Designing a nanobody against the UPF0235 protein Smar_0527

The target is Smar_0527, a UPF0235 protein from Thermoprotei: MSENNEVINKILKILQESKDGVIIPIYVKPNSDRDALVLEGDELVFYTTEIPEKGRANAALIRFLSKKVGLPHSKIDIIYGARTRSKKILVRDIDTEKLAEKLTEIISSQ

The starting nanobody is: QVQLVESGGGLVQAGGSLRLSCAASGSRFRYWEVGWYRQAPGKQRELVAAIDYEDNTEYADSVKGRFTLSRDNAKNTVYLQMNSLKPEDTAVYYCNVETVREYWGQGTQVTVSS

Here is the predicted structure of the unmutated complex.
């Protein structure tokens, strides 16, 4: 019951509002045994089986978010850290509370 | 499907200035980090300057204080203003974006004579 409330509250503290949408600070761990979004402490971590080369991990992240949040790829952009593991993702056409609900559902269902 | 076109290179005397432009296709360019790289003959390609979505800039130590990177989203263009040019700045300058794919322009030659 309160576990999802604790998770959504942490996600709301992580998410950043911007003029064009909601920013997700996220850390990417490539070369993993699965694709998964996890809340580790106070950070969002995306695990992917993809390698960290030629934009493959980035593509996996965008595809994962698009599918799970229910938005087209064109509404999801890496705005910082494209070449590093620490990234910021801009998600458009969704408000902060709704995105936090979606992310909570993703994390809880894995 | 992003095309990057650099322009503004040329021959200039030491102490002079040049302004490089990187024009991009596509409506989402304004969201992406853009980097300027350069490669001198016999050297590895090196990052010169980068600008992100929030207009935060980074510069290589060798150009800090002399080069200024700016972004004009209405024109889908990033500018590298290069002042106080030195012969050591002679290189091919490349515009770069990495998203789910890596995009490079064709490069523009900058030659600084003494």
């Amino acid at each position: 019951m309160s576990e999802n409330n604790e998770v959504i509250n942490k996600i709301l503290k992580i998410l950043q509002e911007s003029k064009d949408g909601v920013i997700i600070p996220i850390y990417v761990k490539p070369n993993s045994d699965r694709d998964a979004l996890v809340l580790e402490g106070d950070e969002l971590v995306f695990y992917t089986t993809e390698i960290p080369e030629k934009g493959r991990a980035n593509a996996a992240l965008i595809r994962f978010l698009s599918k799970k949040v229910g938005l087209p790829h064109s509404k999801i952009d890496i705005i910082y850290g494209a070449r590093t593991r620490s990234k910021k993702i801009l998600v458009r056409d969704i408000d902060t509370e709704k995105l936090a609900e979606k992310l909570t559902e993703i994390i809880s269902s894995q | 499907q992003v095309q990057l076109v650099e322009s503004g290179g040329g021959l200039v005397q030491a102490g002079g200035s040049l302004r490089l432009s990187c024009a991009a296709s596509g409506s989402r360019f304004r969201y992406w980090e853009v980097g300027w790289y350069r490669q001198a003959p016999g050297k590895q390609r090196e990052l010169v300057a980068a600008i992100d979505y929030e207009d935060n800039t980074e510069y290589a130590d060798s150009v800090k204080g002399r080069f200024t990177l700016s972004r004009d989203n209405a024109k889908n263009t990033v500018y590298l203003q290069m002042n106080s040019l030195k012969p050591e700045d002679t290189a091919v300058y490349y515009c770069n974006v990495e998203t789910v794919r890596e995009y490079w322009g064709q490069g523009t030659q900058v030659t600084v004579s003494s």

The site centers on a target strand running from I76 to Y80. Target D20, L90 and R92 lie to one side, while the G81 to R83 loop and a helix bearing N58 and A59 lie to the other. The binder meets this surface with all three CDR loops, and numbering is sequential along each chain, with no antibody scheme. All structures and binding effects here are computed, and none is measured.

The first candidate, E98->Y/T99->Q/R101->Q, comes out ahead of the starting design in the prediction. In binder CDR3, Y98 gives up a salt bridge to target R83 but still lies against A82 and R83, and it adds packing and a backbone hydrogen bond at target G55. The longer Q99 keeps its main-chain bond to target N58 and reaches I78, resting against it and bonding to its backbone. Q101 makes no lasting contact, and the arginine it replaces only grazed the target. The wider reach at 98 and 99 plausibly explains the gain, and all three edits enter the working design.

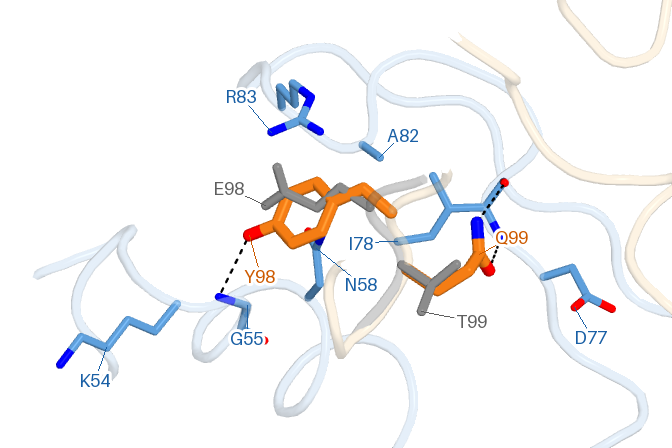
E98->Y and T99->Q near target G55, N58, I78 and R83, with old side chains gray, new ones orange and target residues blue. Only one of the repeated predictions is pictured each time, with dashes for its possible hydrogen bonds; the description keeps to bonds found in a majority of the models.

W32->Y/Y98->F/Q99->S is predicted to bind far worse than the working design. The CDR1 tryptophan packed against target D77 and hydrogen bonded to it, whereas tyrosine hardly reaches it. Binder F98 loses target G55, and the short S99 only brushes N58 and I78. Contacts thin at all three positions, so no single edit can be blamed.

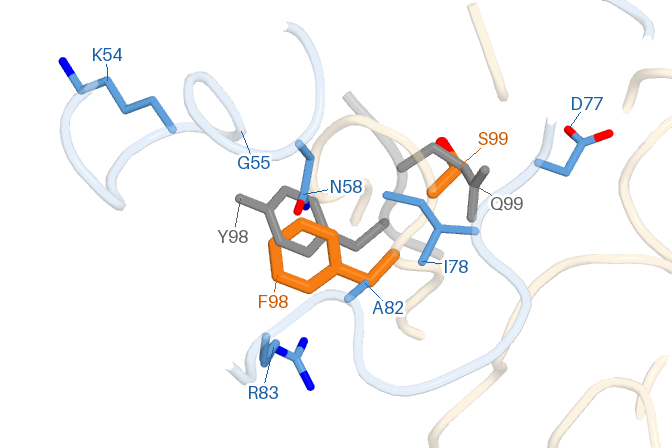
Y98->F and Q99->S near target G55, N58, I78 and R83.

Predicted affinity is also much lower for Y31->L/Q99->N/V100->F. The CDR1 ring at 31 spanned target D20, D77, L90 and R92, but leucine touches only L90. Binder N99, one carbon shorter than glutamine, loses its hydrogen bonds to target N58 and I78. F100 adds contact with target I62, apparently too little to compensate.

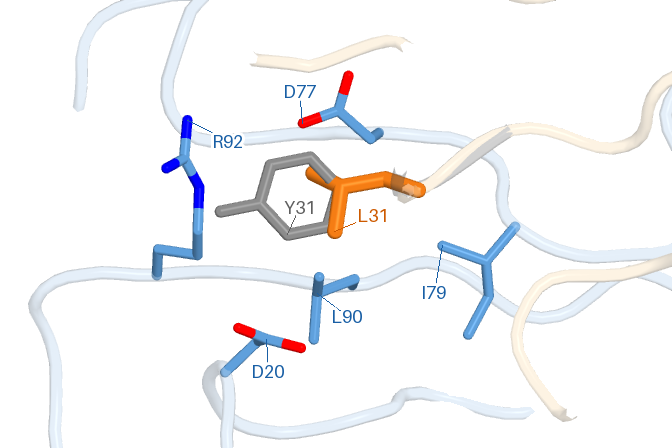
Y31->L beside target D20, D77, L90 and R92.

R28->Y/Y98->E/Q99->G falls far behind in the prediction, with no reliable placement on the target. In the working design, CDR1's R28 forms a salt bridge with target D77 and bonds to the backbone of H73, S74 and I76. Tyrosine lacks both the charge and the spread of hydrogen-bond donors, which may matter, though CDR3 also loses its ring at 98 and its side chain at 99.

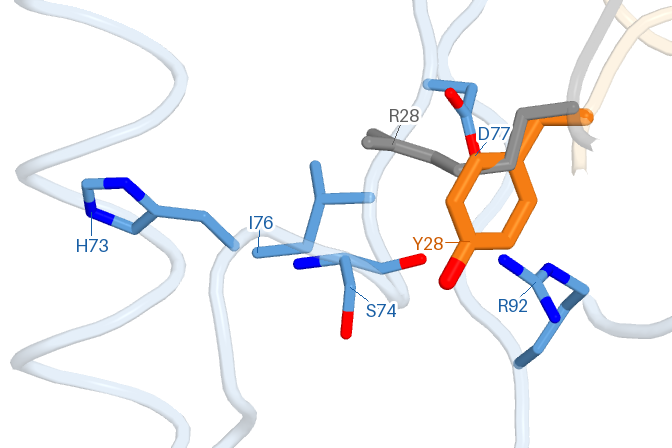
R28->Y laid onto the working design's pose, near target H73, S74, I76 and D77.

With R30->K/Y53->L/E102->L, the model again finds no convincing complex, and the candidate scores far below the working design. Lysine keeps the charge that paired with target D20. Leucine, however, cannot supply the hydrogen bond from CDR2's Y53 to D20, or the salt bridge from CDR3's E102 to target R83. Those are plausible costs, but there are no trustworthy new contacts to check.

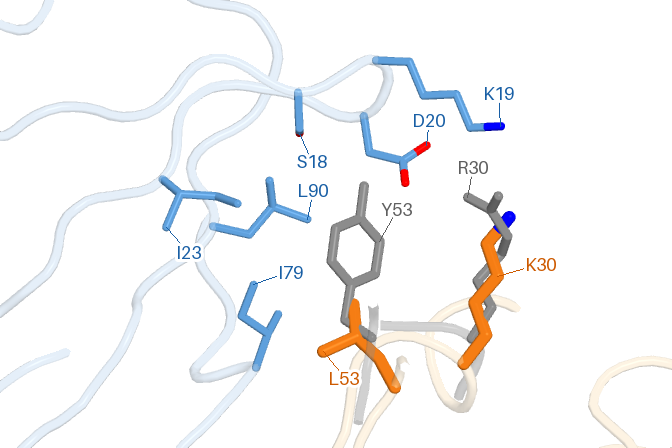
Y53->L and R30->K near target D20, I79 and L90.

The prediction puts R30->L/Y31->L/D52->I far behind. Binder L30 forfeits the salt bridge to target D20, and L31 reaches D77 and L90 but misses D20 and R92. I52 sits against target Y80 as the aspartate did. The unedited binder R28 also loses its hydrogen bonds to the target backbone, suggesting that CDR1 residues depend on their neighbors for position.

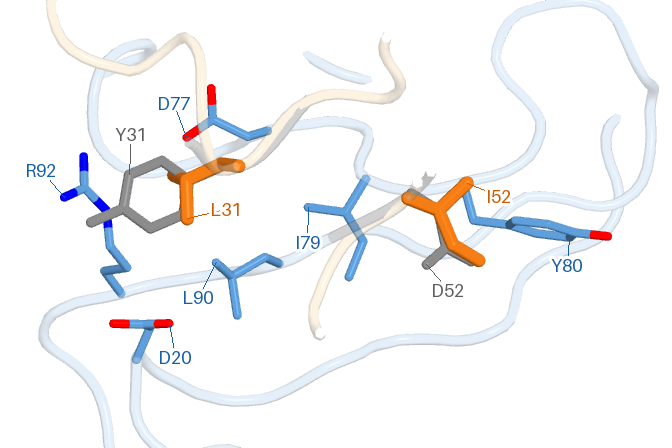
Y31->L and D52->I near target D20, D77, Y80 and L90.

Y31->S/E33->K/Y53->G has a far lower predicted affinity and an uncertain binding position. It strips away both binder rings that covered target D20 and L90. It also reverses the charge of CDR1's E33, which lay against target Y80 and bonded to the backbone of G81 and A82. A lysine is likely a poor partner for the backbone NH groups that a carboxylate can engage.

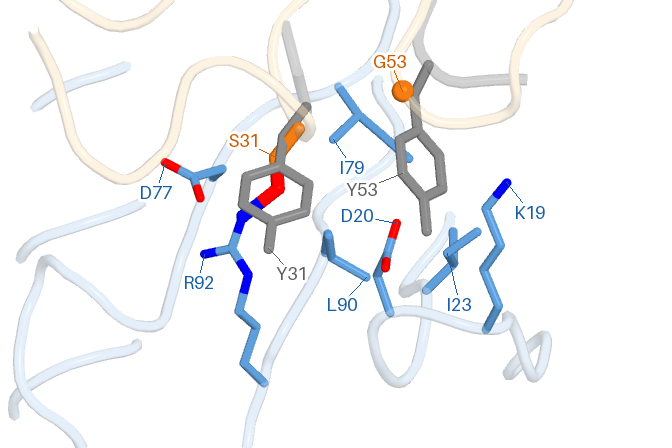
Y31->S and Y53->G near target D20, I79 and L90.

Next, E54->F/Q99->S/V100->F is predicted to bind much worse. In CDR2, F54 trades a salt bridge with target K88 for packing against I23, I79 and K88. Binder F100 touches target N58 as well as A59, while S99 keeps the main-chain bond to N58 but loses I78. The added hydrophobic contact does not appear to repay these losses.

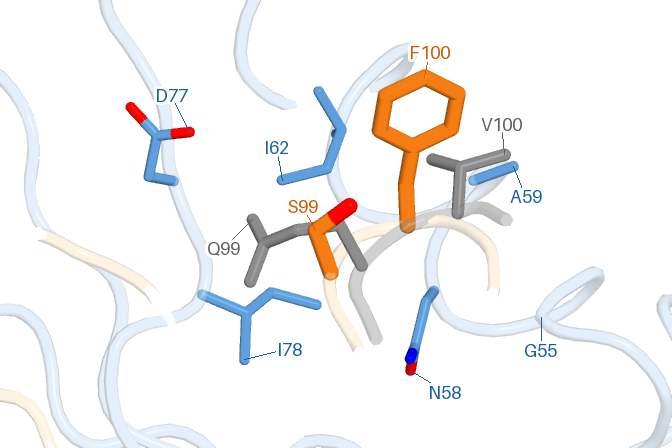
V100->F and Q99->S near target N58, A59 and I78.

R28->N/Y31->G/Y98->A scores far below the working design, and the model cannot place it with confidence. All three side chains shrink, removing the charge facing target D77, the ring over L90 and the ring against A82 and R83. The binder probably loses its hold at both ends of the site.

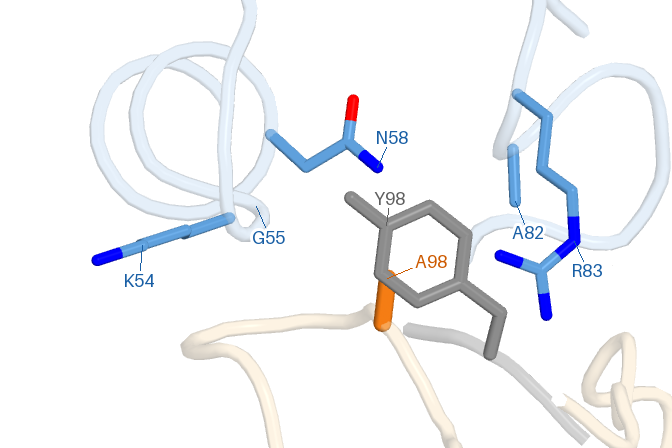
Y98->A near target G55, A82 and R83.

For R28->W/Y31->I/Y53->E, predicted binding is far worse and the docking unreliable. Tryptophan is large, but it cannot reproduce the arginine's salt bridge to target D77. Isoleucine lacks the broad face of the ring at 31, and binder E53 would bring negative charge toward target D20, where tyrosine made a hydrogen bond.

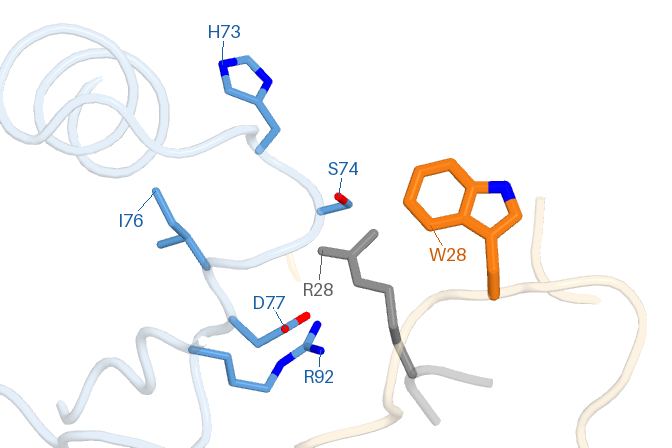
R28->W laid onto the working design's pose, near target H73, S74, I76 and D77.

Y31->F/N96->M/V100->R comes out behind in the prediction, by a smaller margin than the earlier losses. Binder F31 keeps all of the tyrosine's contacts. In CDR3, M96 replaces a hydrogen bond to target R83 with packing, and R100 gains contact with I62 and a hydrogen bond to H73. Binder Y53 slips off target L90. The lost bond to R83 may contribute, but the contacts do not settle the cause.

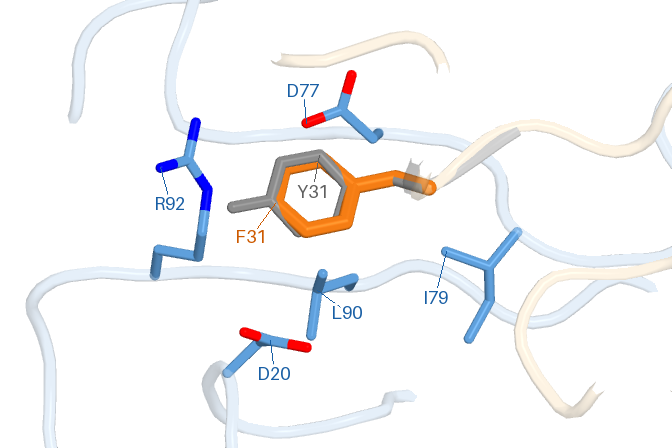
Y31->F beside target D20, D77, L90 and R92.

Predicted affinity drops sharply with Y98->E/Q99->S/V100->S. Binder E98 keeps the tyrosine's contacts and restores the salt bridge to target R83, and S100 still touches A59. The visible losses are both on the target's central strand: S99 no longer reaches I78, and binder R28 loses its bond to I76. This again suggests that the length of glutamine matters at 99.

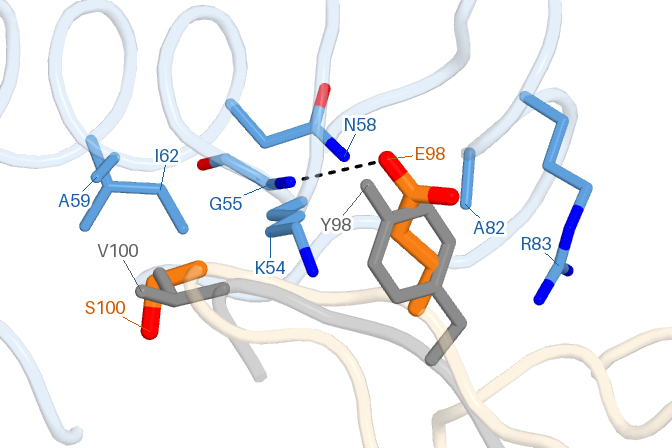
Y98->E and V100->S near target G55, A59, A82 and R83.

E33->V/Y53->H/Y98->D lands far behind in the prediction. Binder V33 cannot bond to the backbone of target G81 and A82, and it scarcely meets Y80. H53 retains only target I79, losing D20 and L90. D98 pairs with target R83 but no longer reaches G55, so contacts are lost from every CDR.

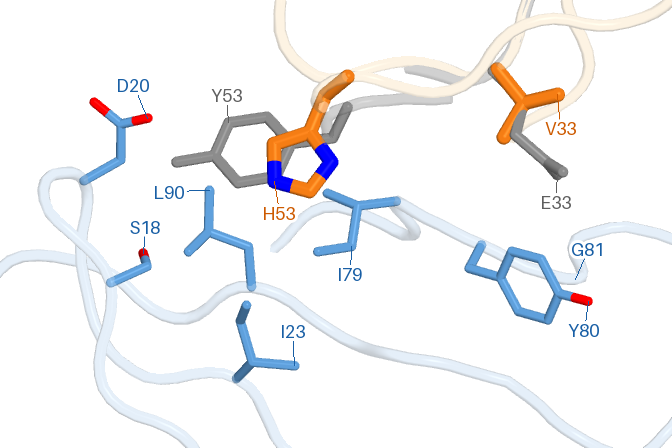
Y53->H and E33->V near target D20, I79, Y80 and G81.

Y31->F/D52->E/Y53->H is predicted to bind far worse too. Binder F31 and E52 preserve their predecessors' contacts. H53 still hydrogen bonds to target D20 and touches I79, but the smaller ring no longer packs against D20 or L90. Neighboring binder E54 loses its salt bridge to target K88, so a disturbed CDR2 is a reasonable suspect.

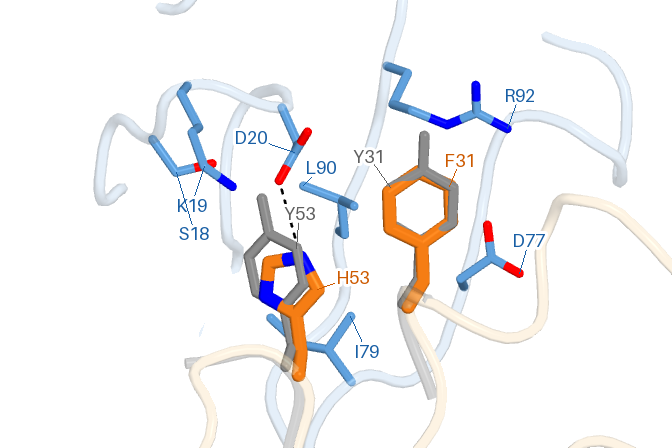
Y31->F and Y53->H near target D20, I79, L90 and R92.

R28->Q/Y53->E/Q99->M scores far below the working design, without a dependable bound structure. Glutamine offers hydrogen bonds at 28 but no charge for target D77, and binder E53 again risks repelling target D20. Methionine has the length for 99 but lacks the amide that can bond to the backbone of target I78.

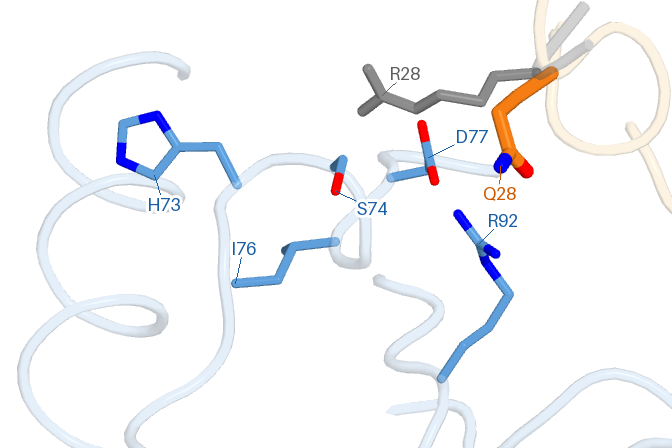
R28->Q laid onto the working design's pose, near target H73, S74, I76 and D77.

With Y31->F/Y98->F/E102->D, predicted affinity is higher than the working design's. Binder F31 keeps the full patch of target D20, D77, L90 and R92. F98 loses the hydrogen bond to target G55 but still packs against G55, A82 and R83, and the shorter D102 keeps the salt bridge to R83. Elsewhere, binder Y37 loses a bond to target R83 and Y53 leaves L90. The contacts do not explain the gain, though they suggest that neither removed hydroxyl is needed. All three edits are kept.

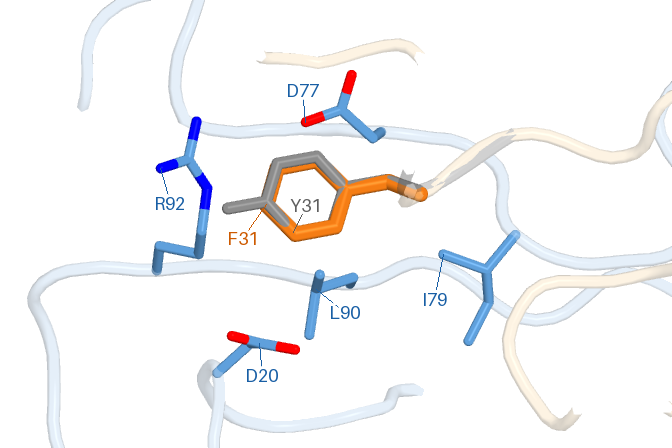
Y31->F beside target D20, D77, L90 and R92.

That candidate is the best overall. It carries Y31->F/E98->F/T99->Q/R101->Q/E102->D relative to the start, is predicted to bind far better than the start, and has a confidently modelled interface.

The final sequence is: QVQLVESGGGLVQAGGSLRLSCAASGSRFRFWEVGWYRQAPGKQRELVAAIDYEDNTEYADSVKGRFTLSRDNAKNTVYLQMNSLKPEDTAVYYCNVFQVQDYWGQGTQVTVSS

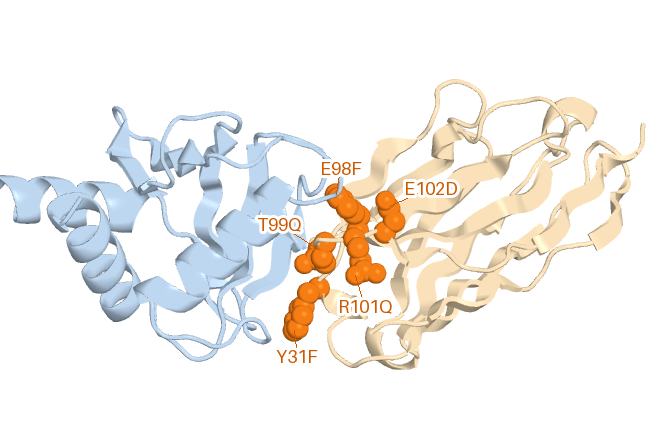
The final complex, with the target pale blue, the binder pale orange and side chains that differ from the start as orange spheres.

Because edits always come in groups, the preferences at single positions are inferences. In CDR1, the predictions favor arginine at 28 and tryptophan at 32 for target D77, arginine at 30 for D20, an aromatic ring at 31 over L90 and R92, and glutamate at 33 for the backbone of G81 and A82. In CDR2, they favor tyrosine at 53 against target D20 and I79, with acidic neighbors at 52 and 54 facing Y80 and K88. In CDR3, they favor a ring at 98 against target G55, A82 and R83, glutamine at 99 to reach I78, and valine at 100 beside A59. Asparagine at 96 and an acid at 102 supply polar partners for target R83.

The predictions disfavor candidates that replace binder R28 or Y53, shorten Q99 or give up the rings at 31 and 98. They also give little reason to trade salt bridges and hydrogen bonds for hydrophobic bulk on this surface.